# Side-chain substitutions in a minibinder against a cupin domain

The site on this cupin type-2 domain-containing protein, from the Parcubacteria group, poses a mixed chemical problem. Its strands and loops place aromatic rings and prolines among many acidic side chains, so a binder must cover nonpolar surface while accommodating nearby negative charge.

Target sequence: MENKEKIKQRMLREGFSIISEYDDPPNEVFPDHDHPGDQLLIIVRGSIEVTVSGKTSILKPRDEIFFPAKVVHKAKIGPEGCLYIDGERPAAQE

Starting minibinder, 63 residues: SEEEFIAKVRELIPAVQNEGMKPNEAMMILLAEFPDSDFGVIKRVRKAIKDGETEEEILEIIN

Predicted structure:
């Protein structure tokens, strides 16, 4: 199991200035949305289903996903809940 | 407007903390009424309300 503090320190090193820890209940839904900046999601416990551009992935402990600024996605918390770290940073030039 | 967003958050705090509204329902209300707001801010407000933070602490997330 990856240390949450190590995850947060990595996110700080990579320029993520807004770092949040979420422990969300089973089956909770986050509708389609985007962010003005980049977002990195790293899973610590449980699972989360993420859909980007019609493609659905189930993320489990140690999995991560990166959303560039303004990329629309939605999410659903898995049946066992999900503990995850969410980092946001200003958009990069790419 | 930001004033309207803050006023709605003030309404939702007791609705969740004292009256049984689910935190995700509060988030959905904010998304519906303020579609141009930063989703990250709304999600952090939802978490703070759910965690029982004070109104002062929650409003600091907005500004």
């Amino acid at each position: 199991m990856e240390n949450k503090e190590k995850i947060k320190q990595r996110m700080l090193r990579e320029g993520f200035s807004i770092i949040s820890e979420y422990d969300d209940p089973p089956n909770e839904v986050f509708p389609d949305h985007d962010h003005p900046g980049d977002q990195l999601l790293i899973i610590v416990r449980g699972s989360i289903e993420v859909t980007v551009s019609g493609k659905t992935s189930i993320l489990k402990p140690r999995d991560e996903i990166f959303f560039p600024a303004k990329v629309v996605h939605k999410a659903k918390i898995g049946p066992e809940g999900c503990l995850y770290i969410d980092g946001e940073r200003p958009a990069a030039q790419e | 407007s930001e004033e309207e967003f803050i006023a709605k958050v003030r309404e939702l705090i007791p609705a969740v903390q004292n009256e049984g509204m689910k935190p995700n329902e509060a988030m959905m209300i904010l998304l519906a009424e303020f579609p141009d707001s930063d989703f990250g801010v709304i999600k952090r407000v939802r978490k703070a309300i759910k965690d029982g933070e004070t109104e002062e602490e929650i409003l600091e997330i907005i500004n």

The binder's helix 2 lies along target residues E28 to P31, while helix 3 crosses target Y22 and F30 between the target carboxylates of D24 and E88. All structures and effects come from comparing computed models, not from measurement. Each mutant is made from and compared with the reference, the best design up to that point. Residues belong to the binder unless identified as the target's.

1. M28E+R44E replaces a methionine resting on target P31 and an arginine that touches target I18 and pairs with target E88. In this binder, the change is predicted to reduce binding. E28 makes no lasting contact, E44 only grazes target Y22, and D38 leaves target P36. Trading nonpolar contact and a salt bridge for added negative charge probably suits this acidic surface poorly.

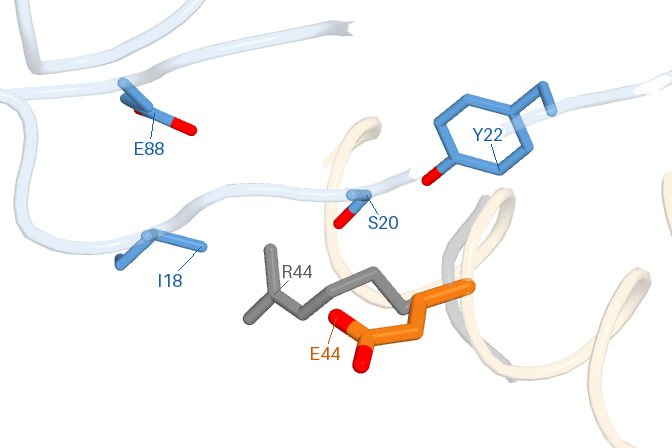
R44E with target I18, Y22 and E88, showing the old side chain in gray, the new one in orange and target residues in blue. Dashes in these pictures mark polar contacts in a single prediction; some don't hold up in repeat predictions, and the text doesn't count them.

2. M28L+L31H changes two helix 2 residues that both lie against target P31. This variant is predicted to bind more avidly than the reference, and takes its place. Both new side chains still cover the proline, and H31 adds a hydrogen bond to the backbone of target D32. Elsewhere, N24 gains a hydrogen bond to target E28, while K50 loses its salt bridge to target D24. Adding polar bonds without giving up packing may explain the gain, though neither substitution is tested alone.

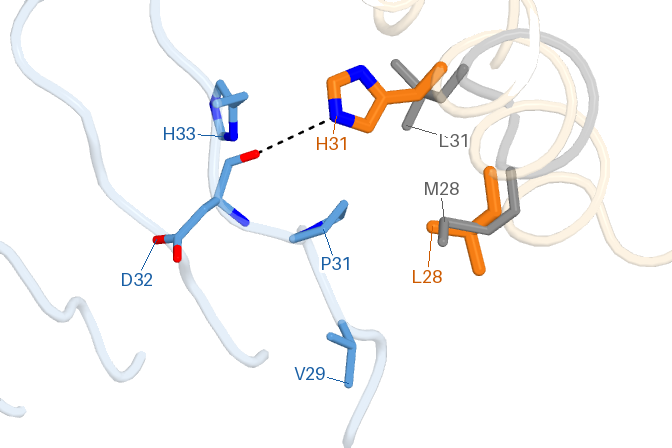
M28L+L31H with target V29, P31, D32 and H33.

3. D38H+F39E+R46Q alters a loop aspartate touching target P36, a phenylalanine nestled among target F30, H33 and H35, and an arginine contacting target D24 and F30. After these substitutions, the binder is modelled as binding far more loosely. No reliable complex emerges, so new contacts cannot be assigned. A carboxylate in an aromatic cluster and the loss of the arginine's salt bridge are both plausible costs.

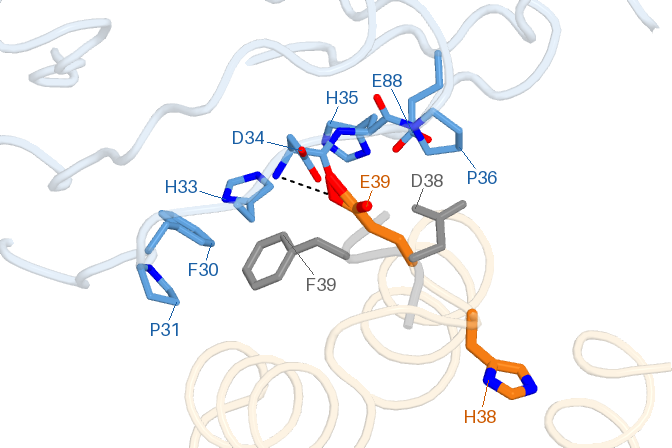
D38H+F39E with target F30, H33, H35 and P36.

4. L28M+F39N changes the leucine on target P31 and the ring that meets target F30, H33 and H35. If these substitutions are made, the binder is expected to bind much worse. Its placement becomes uncertain. Because the starting design accommodates M28, suspicion falls mainly on N39, which is too small and polar to imitate a phenyl ring.

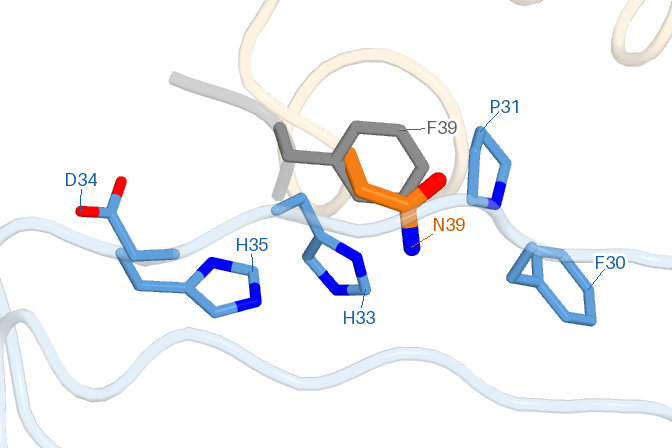
F39N with target F30, H33 and H35.

5. R44Y+R46M+K50N replaces the helix 3 arginines paired with target E88 and D24, respectively, and a lysine hydrogen-bonded to the backbone of target D23. In this binder, the combination is predicted to reduce binding sharply. The model settles on no dependable arrangement, perhaps because removing three positive charges erodes the helix's attraction to the acidic site.

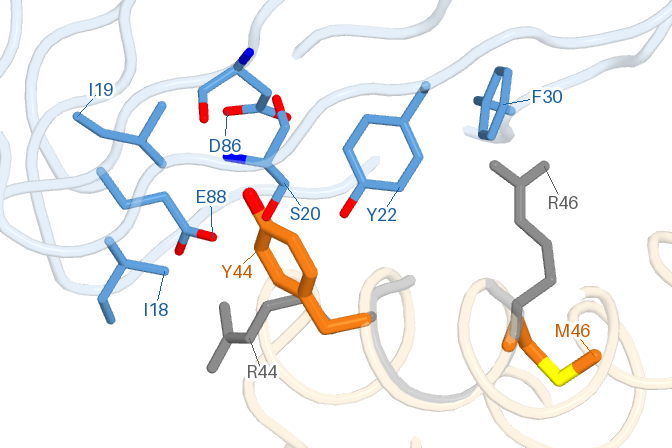
R44Y+R46M, laid onto the earlier design's pose, with target I18, Y22, F30 and E88.

6. N24M+K43R+R44Q changes an asparagine hydrogen-bonded to target E28 and V29, a lysine reaching past target Y22 and F30 to bond with target Y84 and D86, and the arginine paired with target E88. The variant is expected to bind far less avidly than the reference. Its contacts are unresolved. Methionine cannot reproduce the amide's hydrogen bonds, nor glutamine the salt bridge, and either loss could contribute.

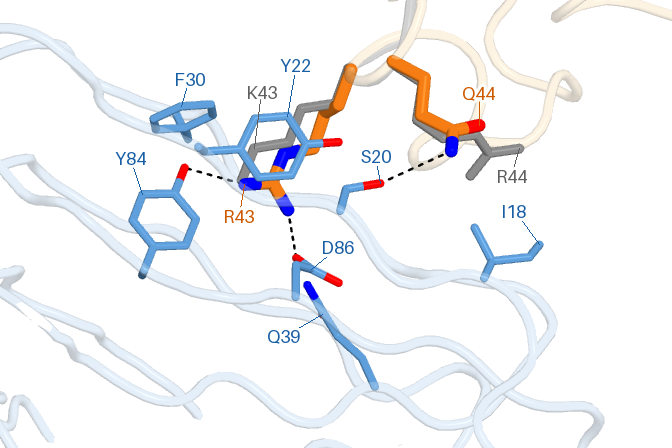
K43R+R44Q with target I18, Y22, Y84 and D86.

7. N24P+R44L replaces the asparagine bonded to target E28 and V29 and the arginine contacting target I18 and E88. After this change, the binder is predicted to hold the target much more loosely. No trustworthy binding geometry is found. Proline donates no hydrogen bonds and leucine carries no charge, so polar anchors on both helices are presumably lost together.

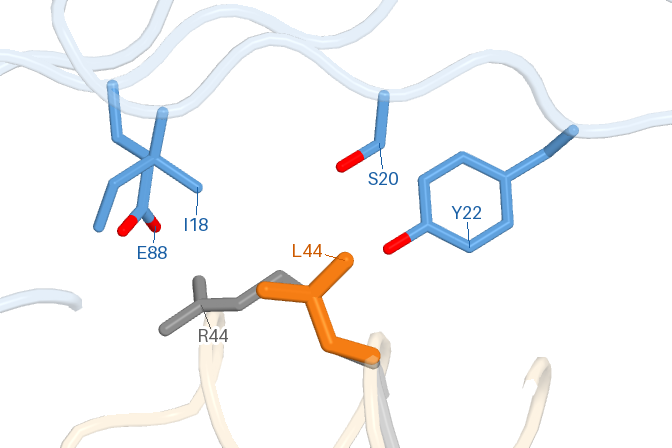
R44L with target I18, S20, Y22 and E88.

8. H31V+K43F+R44Y alters the histidine on target P31 and D32, the lysine bonded to target Y84 and D86, and the arginine paired with target E88. With these substitutions, the binder is expected to bind far worse. It cannot be positioned with confidence. Two adjacent rings may fit badly where flexible chains lay, and valine lacks the histidine's hydrogen-bonding group.

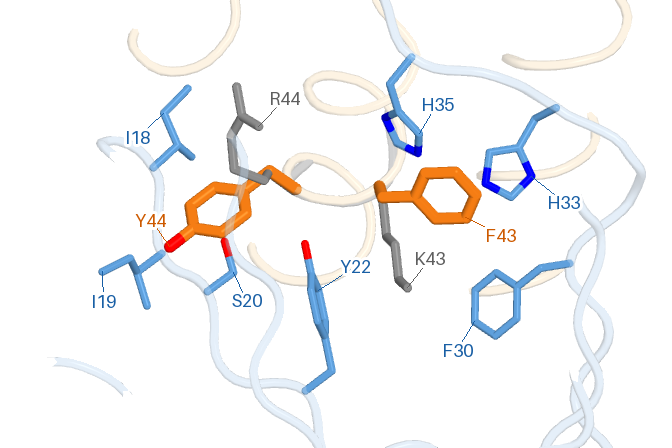
K43F+R44Y, laid onto the earlier design's pose, with target I18, Y22, F30 and H35.

9. L28S+K43Y+R46Y changes the leucine covering target P31 and two basic residues that flank target F30 and pair with target D86 and D24. In this binder, the set greatly reduces predicted binding. The bound arrangement is uncertain. Serine offers the proline little nonpolar surface, and the tyrosines may crowd the target's rings while forfeiting the salt bridges.

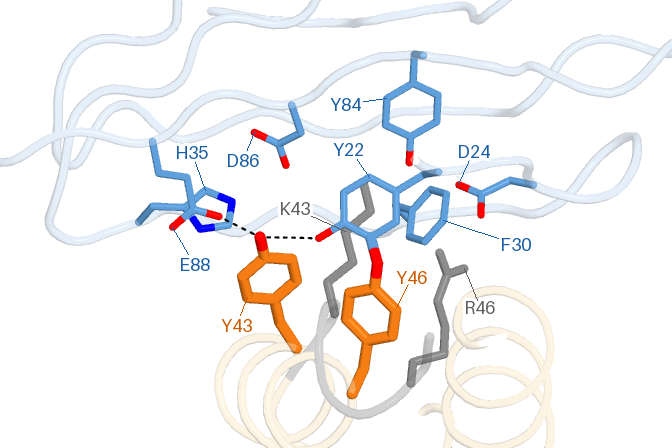
K43Y+R46Y with target Y22, D24, F30 and D86.

10. N24H+M27L+L59I replaces the asparagine bonded to target E28 and V29, a methionine on target F30, and a helix 4 leucine with no persistent target contact. This variant is predicted to bind more avidly than the reference, and is carried forward. H24 preserves the hydrogen bonds and also reaches target F30, which L27 continues to touch. R46 gains a salt bridge to target E28, and I59 stays out of the interface. Histidine may help by combining polar atoms with a flat packing face, but its share cannot be separated from the others.

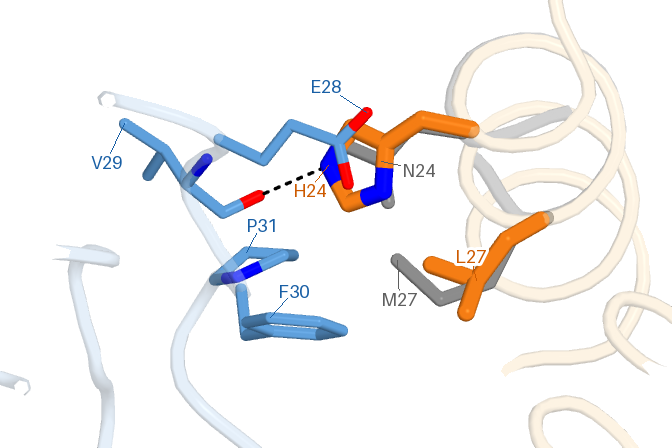
N24H+M27L with target E28, V29, F30 and P31.

11. L27I+K43R+K47N changes the leucine on target F30, the lysine among target Y22, F30 and Y84, and another lysine lying on target Y22. After these substitutions, the binder is expected to bind more loosely. R43 retains the lysine's contacts, including the salt bridge to target D86, and N47 still meets target Y22. However, I27 only brushes target F30, and R46 no longer rests on it. Poorer coverage of this ring, possibly from isoleucine's branching near the backbone, is a reasonable explanation.

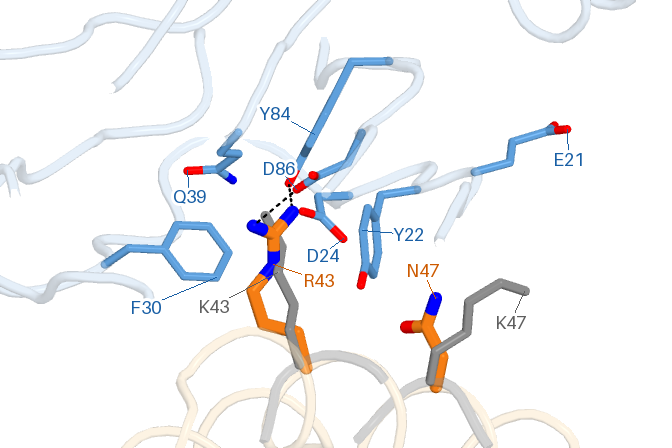
K43R+K47N with target Y22, F30, Y84 and D86.

12. H31Y+G40V+R46M replaces the histidine on target P31 and D32, a glycine whose backbone bonds to target H35, and the arginine bridging target D24 and E28. If this change is made, the binder is expected to bind much worse. Modelling yields no convincing complex. Methionine cannot pair with the carboxylates, and added bulk at positions 31 and 40 might hinder approach to the target loop.

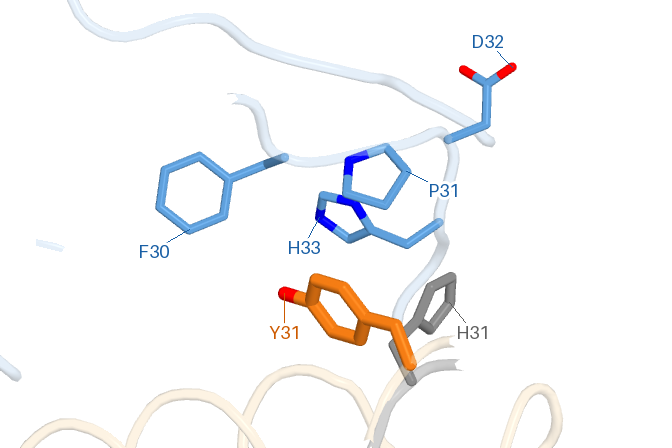
H31Y, laid onto the earlier design's pose, with target P31, D32 and H33.

13. D38Q+G40T+R46H alters the aspartate on target P36, close to the like charge of target E88, along with the glycine at target H35 and the arginine at target D24, E28 and F30. In this binder, the combination is computed to weaken binding severely. T40 hydrogen-bonds to target H35 and E88, but Q38 scarcely reaches target P36 and H46 makes no stable contact. K43 switches from target D86 to target D24, which K50 also engages. H24 loses its hydrogen bond to target E28, and R44 leaves target I18. The new polar bonds apparently cannot repay such widespread disruption.

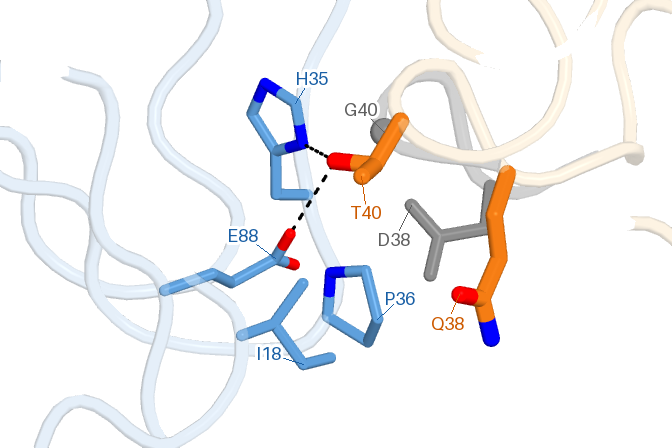
D38Q+G40T with target I18, H35, P36 and E88.

14. L28M+R46H+K47I changes the leucine on target P31, the arginine paired with target D24 and E28, and the lysine on target Y22. The variant is predicted to bind far less avidly than the reference. Its orientation on the target is unclear. Histidine is shorter than arginine and mostly neutral, so lost salt bridges are a plausible cause, although the accompanying substitutions may also matter.

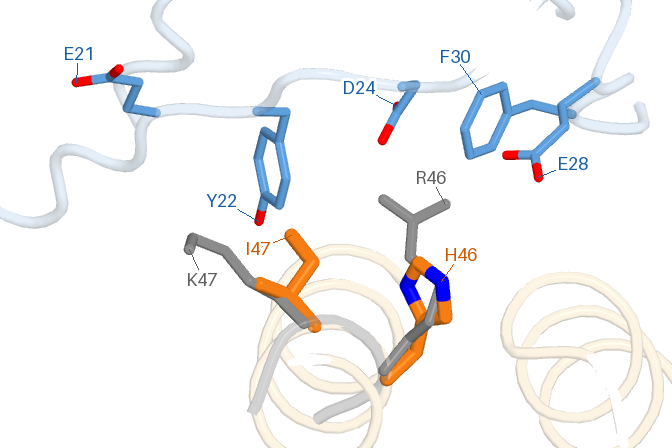
R46H+K47I, laid onto the earlier design's pose, with target Y22, D24, E28 and F30.

15. H24Y+L27V+K43F replaces three residues that all touch target F30. After these substitutions, the binder is predicted to bind much more loosely. No credible interface is available to inspect. Enlarging two side chains and shortening the third may spoil the fit around the target ring.

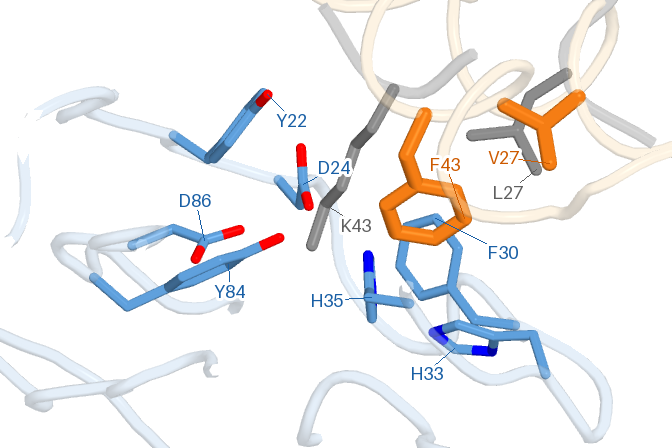
L27V+K43F with target Y22, F30, Y84 and D86.

16. S37A+F39Y+K43M changes a loop serine without lasting target contact, the phenylalanine among target F30, H33 and H35, and the lysine bonded to target Y84 and D86. If these substitutions are made, the binder is expected to bind better, and this mutant becomes the reference. A37 remains free of the target, and Y39 keeps the aromatic contacts. M43 lies against target Y22 and F30 but gives up target Y84 and D86. The contacts alone do not explain the gain. One possibility is that methionine, slender like lysine, fits among the rings without the cost of stripping water from a charge.

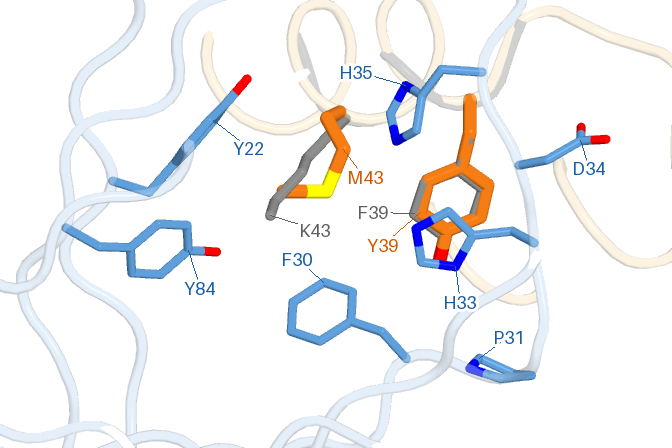
F39Y+K43M with target Y22, F30, H33, H35 and Y84.

17. Y39N+R46P+K50L replaces the tyrosine among target F30, H33 and H35, the arginine bridging target D24 and E28, and the lysine bonded to the backbone of target D23. In this binder, the set is predicted to reduce binding greatly. No well-defined complex results. The aromatic and charged anchors are probably lost together, and proline may also distort helix 3.

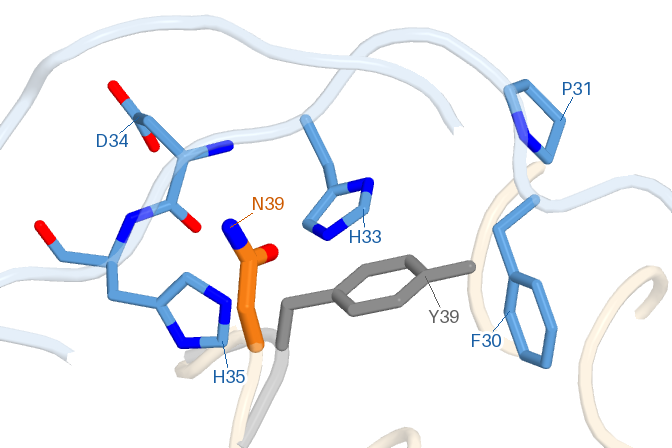
Y39N, laid onto the earlier design's pose, with target F30, H33 and H35.

The best design overall is mutant 16, which carries N24H+M27L+M28L+L31H+S37A+F39Y+K43M+L59I. It is predicted to bind far better than the starting design, and its interface is modelled with confidence.

Final sequence: SEEEFIAKVRELIPAVQNEGMKPHEALLILHAEFPDADYGVIMRVRKAIKDGETEEEIIEIIN

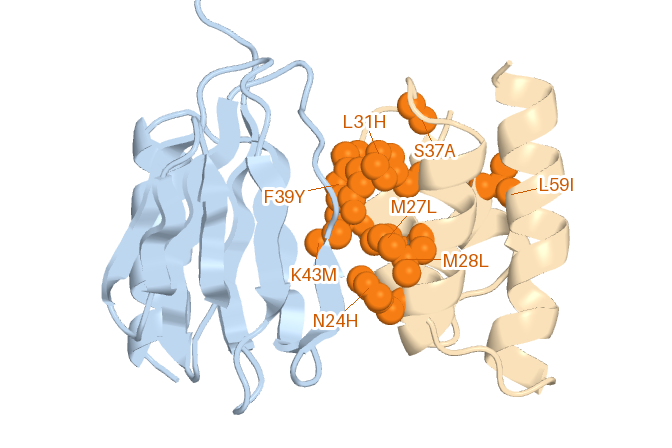
The final complex, with the target in pale blue, the binder in pale orange and side chains that differ from the start as orange spheres.

The predictions favor close packing around target F30. On helix 2, this means a hydrogen-bonding residue such as histidine at position 24, facing target E28 and V29, and leucines at 27 and 28 against target F30 and P31. H31 is retained, but its earlier contacts are not evident in the final model. On helix 3, position 39 suits phenylalanine or tyrosine, and position 43 suits a slender, flexible chain that need not be charged.

Around this center, the models favor positive charge: R44 for target E88, R46 for target D24 and E28, K47 along target E21 and Y22, and K50 at the backbone of target D23. They disfavor designs that replace either arginine, put asparagine or glutamate at 39, place a ring at 43, or enlarge G40. Because every mutant combines substitutions, these preferences are inferences from recurring patterns.